# Reading a nanobody interface, variant by variant

The surface this nanobody covers is mostly helix. Two helical stretches of the target, a polymerase nucleotidyl transferase domain-containing protein, form a hydrophobic patch bordered by basic side chains and a polar loop.

Target sequence: MKSEFVKKTDPLKKAIEIIIRSVDPEKIILFGSRARGDHKKESDYDICIIKKGVSHRRKVAQQIYRFLYGMGAPVDIIVETPEKFEELKDNPFMIYKEISKFGKVVYEK

Starting nanobody: QLQLVESGGGLVQAGGSMRLSCAASRNVIDFIYGWHRQAPGKQRELVAEIFLNFTDYADSVKGRFTISRDNTKNTVYLQMNSLKVEDTAVYYCAAEDLLAPRTYWGQGTQVTVSS

Computed backbone of the complex, before any changes:
Amino acid sequence: MKSEFVKKTDPLKKAIEIIIRSVDPEKIILFGSRARGDHKKESDYDICIIKKGVSHRRKVAQQIYRFLYGMGAPVDIIVETPEKFEELKDNPFMIYKEISKFGKVVYEK
Amino acid sequence: QLQLVESGGGLVQAGGSMRLSCAASRNVIDFIYGWHRQAPGKQRELVAEIFLNFTDYADSVKGRFTISRDNTKNTVYLQMNSLKVEDTAVYYCAAEDLLAPRTYWGQGTQVTVSS
Repeated sequence: MKSEFVKKTDPLKKAIEIIIRSVDPEKIILFGSRARGDHKKESDYDICIIKKGVSHRRKVAQQIYRFLYGMGAPVDIIVETPEKFEELKDNPFMIYKEISKFGKVVYEK
Repeated sequence: QLQLVESGGGLVQAGGSMRLSCAASRNVIDFIYGWHRQAPGKQRELVAEIFLNFTDYADSVKGRFTISRDNTKNTVYLQMNSLKVEDTAVYYCAAEDLLAPRTYWGQGTQVTVSS
């Protein structure tokens, strides 16, 4: 009854809840095909995590991905600081312009 | 550069509880912290790790041990419940620097579980 229907968790909602609790980010942005609305059913969720104080963003993203994968959240992760995101968001050769232009902010502190 | 100091070890009866502490000399948000243990004649094994607030555990301690951190005190904890004689070991705090693959180790603290 109630518990059966409520227990089916949206994968994006699950990932966002885990990231908020475990990363304590400033902002979470959904981007890529899921944000544009042109995704296939099996498409991954592309998530940009804005987190202060990260010095080695790619390695941090790899570690966050490792934990989320182990928890059954099928997401691709990019990590960036607030300062660097603002610097790069208008660069046409960087993914951050797509994130800024077509991304959907799904959490902000 | 990074100093780790363990405390809280000692003698405990089987079924008992104990909490280990690892004080870090500075706040490093990007590091992976972990507890390892080494029983006599055995290799050192990872027991629990924490990155940000993500945690992972060896199968042998799941449900009994909890790793946590307090960023205001730069301290990582290992709460050990339902202790078994097999948990007897020297426990080491470790921190791994993601920028330069280097592991920092504490001095170790003895945990002895008596039957």

Every structure here is computed, and every statement about binding is inferred from those models rather than measured. Residues are numbered sequentially along each chain, without an antibody numbering scheme. Each variant is compared with the parent sequence, the best design up to that point.

## T55R

Q: Binder T55, in CDR2, only grazes target F67. What happens when it becomes arginine?

A: The mutation is predicted to boost binding and joins the parent sequence. R55 still only grazes target F67, and binder F54 loses its contact with target L68, so the contacts do not explain the gain.

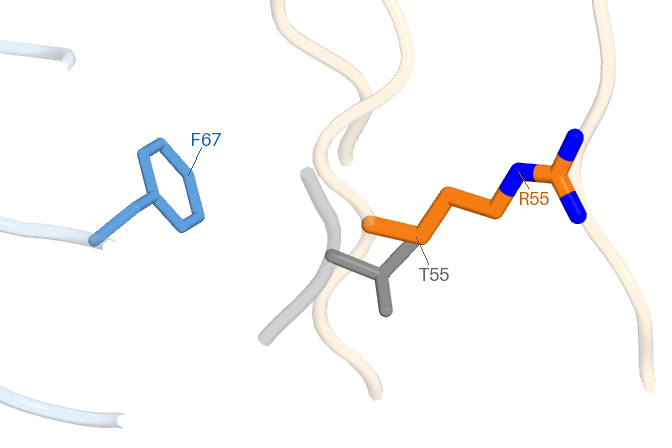
T55R beside target F67, with the old side chain gray, the new one orange and target residues blue. Dashes in these pictures mark polar contacts in a single prediction; only those that persist from model to model count as bonds in the text.

## D56S+L99N

Q: Binder D56 brushes target F67, while L99 in CDR3 rests on target H56. How do serine and asparagine compare?

A: Together they boost predicted binding, and both carry forward. S56 still brushes target F67, and N99 hydrogen-bonds to target S55. Binder F54 regains target L68 and the binder's L98 backbone bonds to target K59, though binder D30 slips off target V60. Asparagine may suit the polar loop, but either mutation could be responsible.

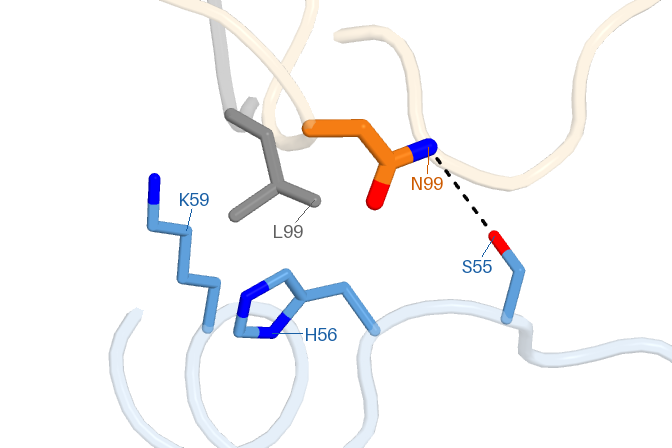
L99N with target S55, H56 and K59.

## I29D+F31A

Q: In CDR1, I29 skims target residues K51 through V54, and F31 has no lasting contact. What do aspartate and alanine do here?

A: The prediction is a boost to binding, so the parent sequence takes both. Neither new residue holds a steady contact. Elsewhere, binder N53 gains a hydrogen bond to the target's R21 backbone, and binder D30 loses one to the target's S55 side chain. The benefit may be indirect, through how the loops settle.

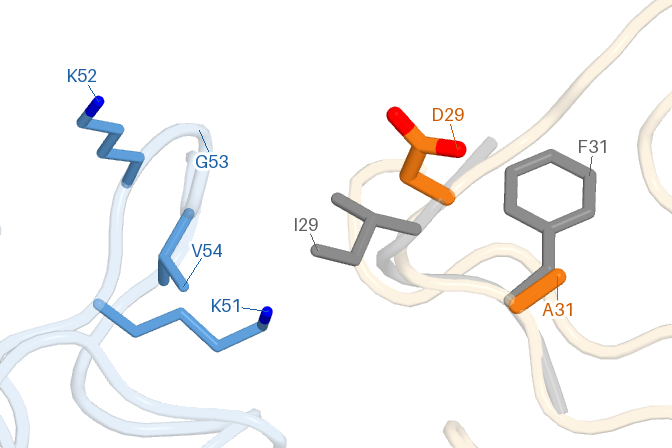
I29D+F31A with target K51, K52, G53 and V54.

## F54I

Q: Binder F54, in CDR2, nestles among target I18, S22, V23, I64, F67, L68 and M71. How does isoleucine fare there?

A: It is predicted to diminish binding sharply, and no reliable bound arrangement emerges. Isoleucine is hydrophobic too, but probably lacks the reach and broad face needed to span both helices.

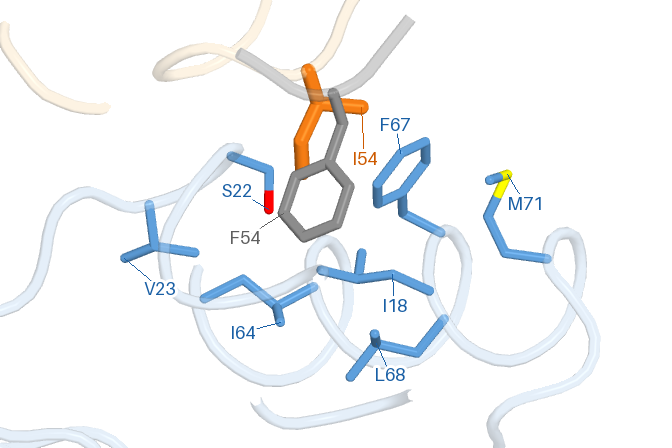
F54I among target I18, S22, V23, I64, F67, L68 and M71.

## R55F+S56L

Q: Binder R55 grazes target F67, and S56 now rests against that ring. What if both turn hydrophobic?

A: Predicted binding diminishes. F55 lightly touches target F67 and M71, while L56 lies against target F67 and G70. Binder N53 trades its hydrogen bond with target R21 for another with target S22. The extra greasy surface may shift CDR2 without being buried enough to compensate.

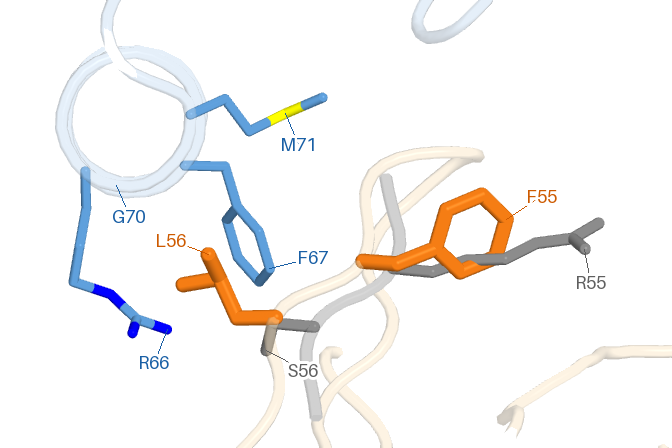
R55F+S56L with target R66, F67, G70 and M71.

## E49K+N53V

Q: Binder E49 forms a salt bridge with target R66, and N53 hydrogen-bonds to the target backbone at R21 and S22. What follows from lysine and valine at these CDR2 positions?

A: Binding is expected to diminish greatly, and the nanobody's placement becomes uncertain. Lysine puts a positive charge near the target's arginine, a plausible cost, although valine may contribute too.

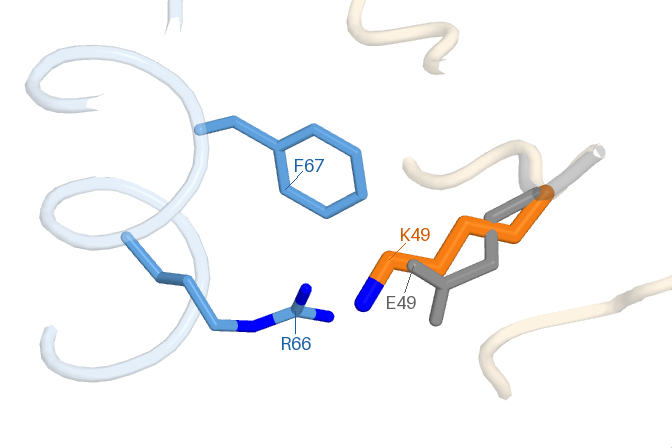
E49K, overlaid on the parent's pose, with target R66 and F67.

## D30P

Q: Binder D30, in CDR1, hydrogen-bonds to the backbone of target S55. What does proline change?

A: Proline strongly diminishes predicted binding, leaving no trustworthy model of the complex. Its side chain cannot accept that hydrogen bond, and its rigid ring may also distort CDR1.

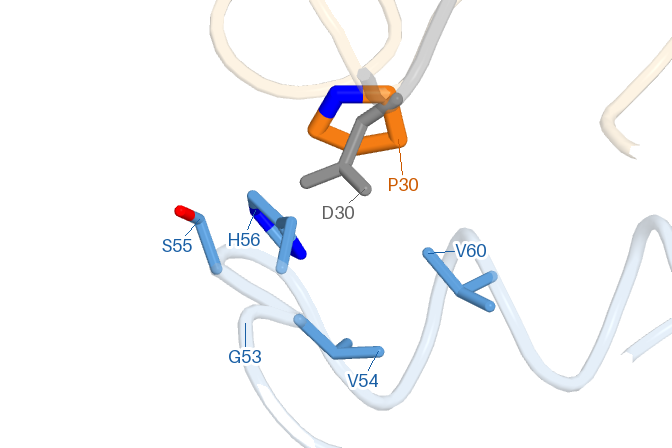
D30P, overlaid on the parent's pose, with target G53 through H56 and V60.

## L52V

Q: Binder L52, in CDR2, sits against target V23 and I64. How does valine compare?

A: This small change is predicted to diminish binding severely, and the new contacts cannot be assigned. One carbon shorter and branched next to the backbone, valine may fall short of the hydrophobic patch.

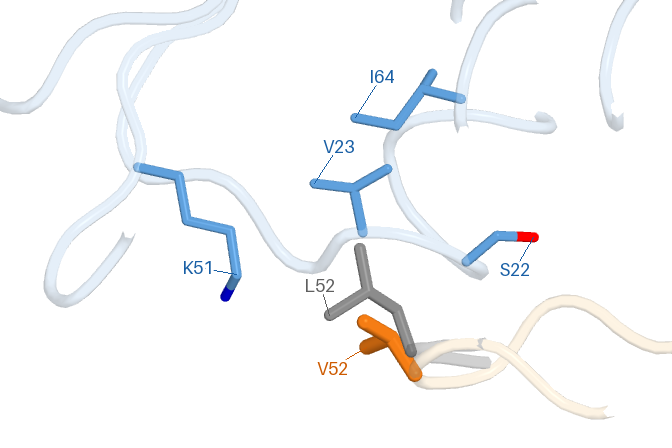
L52V, overlaid on the parent's pose, with target S22, V23, K51 and I64.

## S56V+N99Q

Q: In the current parent sequence, S56 leans on target F67 and N99 on target H56. What do valine and glutamine bring?

A: Modelled binding diminishes steeply. Yet both contacts persist, and Q99 even adds a hydrogen bond to target H56. The contacts do not account for the loss, and neither mutation can be singled out.

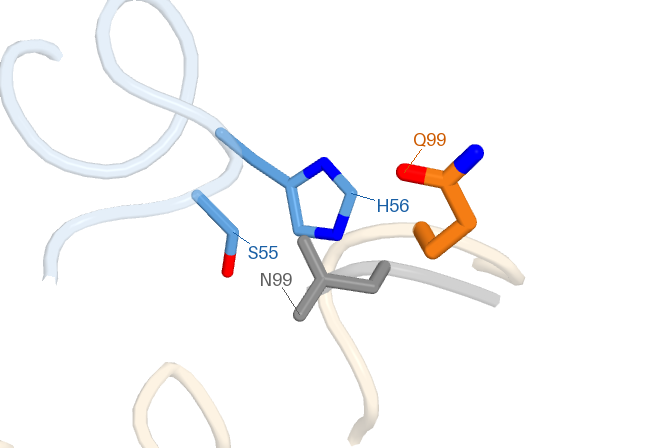
N99Q with target S55 and H56.

## F54S+S56F

Q: Binder F54 spans the two target helices, and S56 touches target F67. What if their side chains trade places?

A: The swap is predicted to diminish binding heavily, with no dependable fit to the target. Serine probably leaves the hydrophobic patch uncovered, and a ring two positions along apparently cannot substitute.

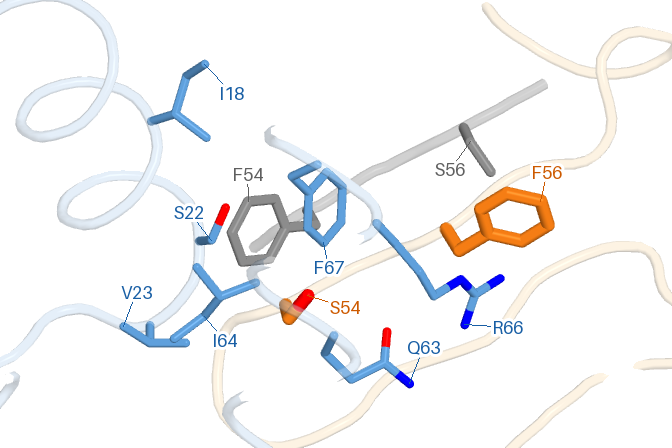
F54S+S56F with target I18, S22, V23, Q63, I64, R66 and F67.

## L52P

Q: What happens when proline replaces binder L52, the partner of target V23 and I64?

A: Computed binding is greatly diminished, and the bound geometry is unclear. Proline has less reach than leucine and restricts the backbone, which could also misplace its CDR2 neighbors.

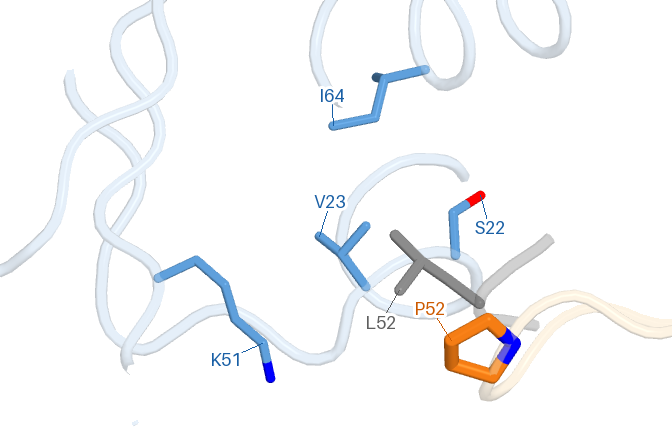
L52P with target S22, V23, K51 and I64.

## L52D

Q: How does aspartate fare where binder L52 meets target V23 and I64?

A: It is predicted to diminish binding drastically, yielding no convincing complex. The likely cost is stripping water from a charged group that gets only hydrocarbon neighbors in return.

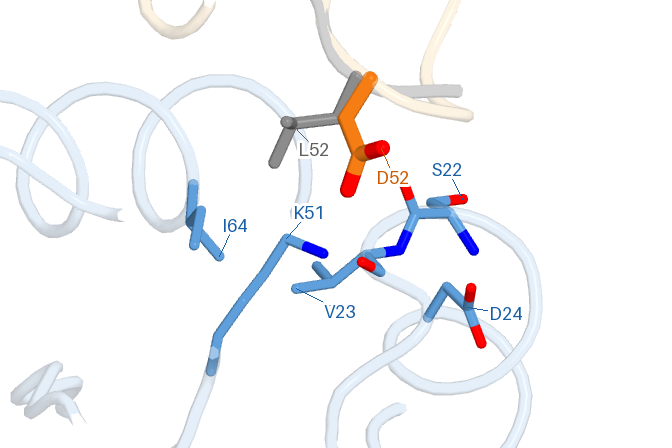
L52D, overlaid on the parent's pose, with target S22, V23, D24, K51 and I64.

## L52M+N53F

Q: Binder L52 contacts target V23 and I64, while N53 bonds to the target backbone at R21 and S22. What do methionine and phenylalanine do?

A: Predicted binding is about unchanged, and the parent sequence stays. M52 keeps target V23 but not I64. F53 loses the bond to target R21, yet still lies against target S22 and bonds to it backbone to backbone. Long, nonpolar methionine plausibly stands in for leucine, and a backbone bond can survive a new side chain, though the two mutations could also offset each other.

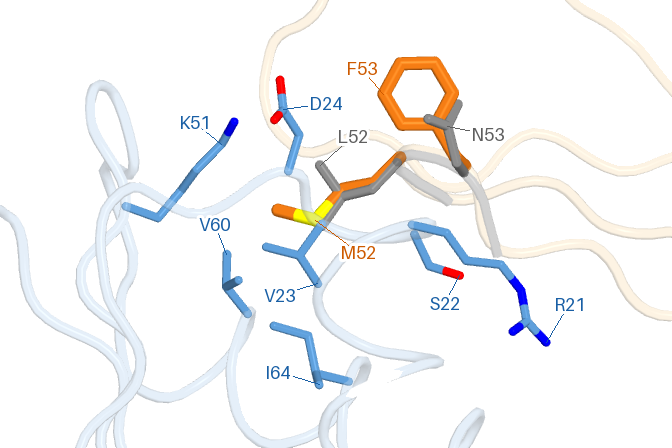
L52M+N53F with target R21 through D24, K51, V60 and I64.

## I32L+E49K

Q: Binder I32, in CDR1, rests on target Q63, and E49 pairs with target R66. What comes of leucine and lysine?

A: The pair is predicted to diminish binding. Both new side chains settle against target F67, and the salt bridge disappears. That lost pairing is a likely cause, although leucine's share is unknown.

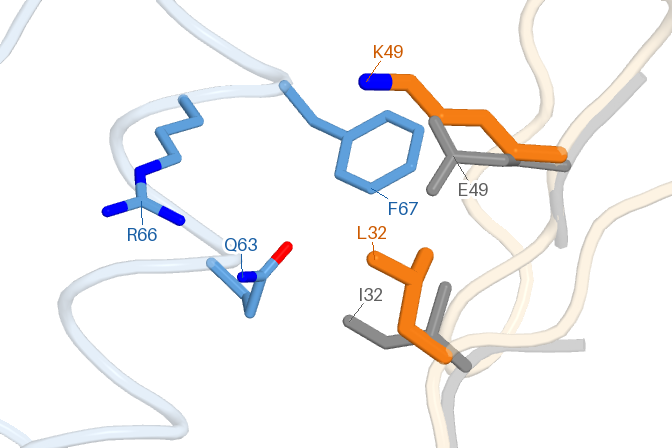
I32L+E49K with target Q63, R66 and F67.

## E49K+N53I

Q: Binder E49 bridges to target R66, and N53 bonds to target R21 and S22. How do lysine and isoleucine perform?

A: They sharply diminish expected binding, and the nanobody cannot be placed reliably. E49K fares less badly alongside I32L than alongside N53V or N53I. This hints that position 53 dislikes branching next to the backbone, or that I32L softens the loss.

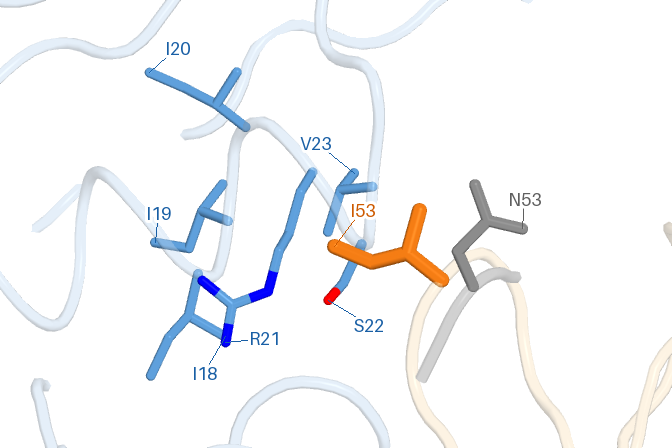
N53I, overlaid on the parent's pose, with target I18 through V23.

## F51R

Q: Binder F51, in CDR2, lies across target V60, Q63 and F67. What does arginine do in its place?

A: Binding is predicted to diminish greatly, with no well-defined interface. Arginine probably forfeits the ring's close packing while bringing positive charge toward a target helix that already carries K59 and R66.

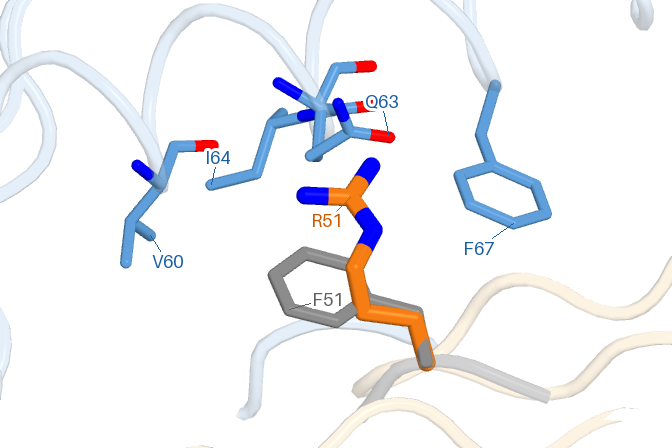
F51R, overlaid on the parent's pose, with target V60, Q63, I64 and F67.

## L98Q

Q: Binder L98, in CDR3, presses against target K59, V60 and Q63, and its backbone hydrogen-bonds to that lysine. What if it becomes glutamine?

A: Glutamine diminishes predicted binding. Q98 only skims target H56, K59 and Q63, and the backbone bond is gone. Its polar amide may prefer water to the surface that leucine covers.

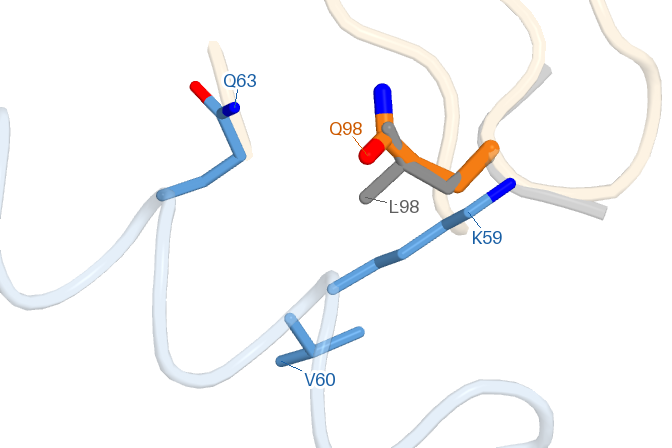
L98Q with target K59, V60 and Q63.

## E49Y

Q: Binder E49 pairs its negative charge with target R66. How does tyrosine compare?

A: The prediction is strongly diminished binding, without a credible bound structure. Tyrosine cannot form the salt bridge, and its bulk may be an added burden.

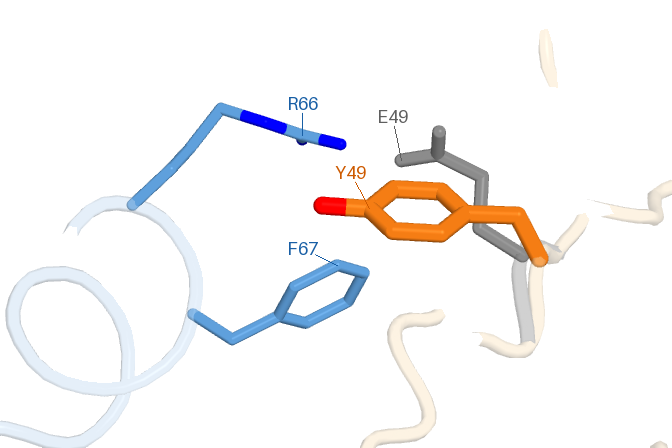
E49Y, overlaid on the parent's pose, with target R66 and F67.

## E49Q

Q: What happens when binder E49, the salt-bridge partner of target R66, becomes glutamine?

A: This too is predicted to diminish binding severely, leaving the contacts unresolved. Glutamine has nearly the shape of glutamate but is neutral, which points to charge as the important feature.

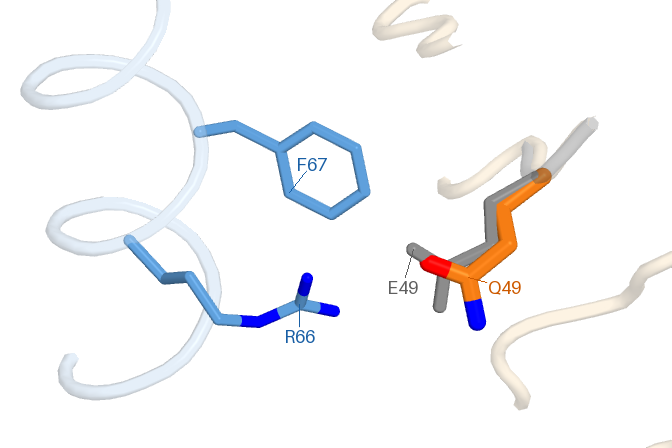
E49Q, overlaid on the parent's pose, with target R66 and F67.

## What this target wants

The best design carries I29D+F31A+T55R+D56S+L99N, which together are predicted to boost binding greatly over the start.

Final nanobody: QLQLVESGGGLVQAGGSMRLSCAASRNVDDAIYGWHRQAPGKQRELVAEIFLNFRSYADSVKGRFTISRDNTKNTVYLQMNSLKVEDTAVYYCAAEDLNAPRTYWGQGTQVTVSS

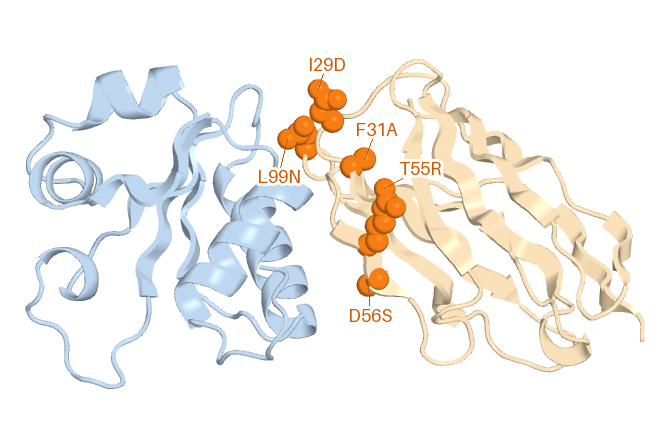
The final complex, with the target pale blue, the binder pale orange and side chains that differ from the start as orange spheres.

The predictions favor a hydrophobic core built from CDR2: aromatic rings at binder positions 51 and 54, and a long nonpolar side chain at 52. These cover the target's helical patch around V23, V60, I64 and F67, and binder L98 extends the cover from CDR3.

Around that core, they favor specific polar partners. Binder E49 supplies a negative charge for target R66, binder D30 accepts a hydrogen bond from the target's S55 backbone, and binder position 53 pairs its backbone with target S22. At the binder's edges, serine at 56 and asparagine at 99 belong to the best combination, though neither is tested alone.

The models argue against shrinking binder F54, putting short side chains at 52, placing charged or polar groups on the hydrophobic patch, introducing proline at 30 or 52, and removing the negative charge at 49. Extra contacts at the rim are no guarantee of better predicted binding.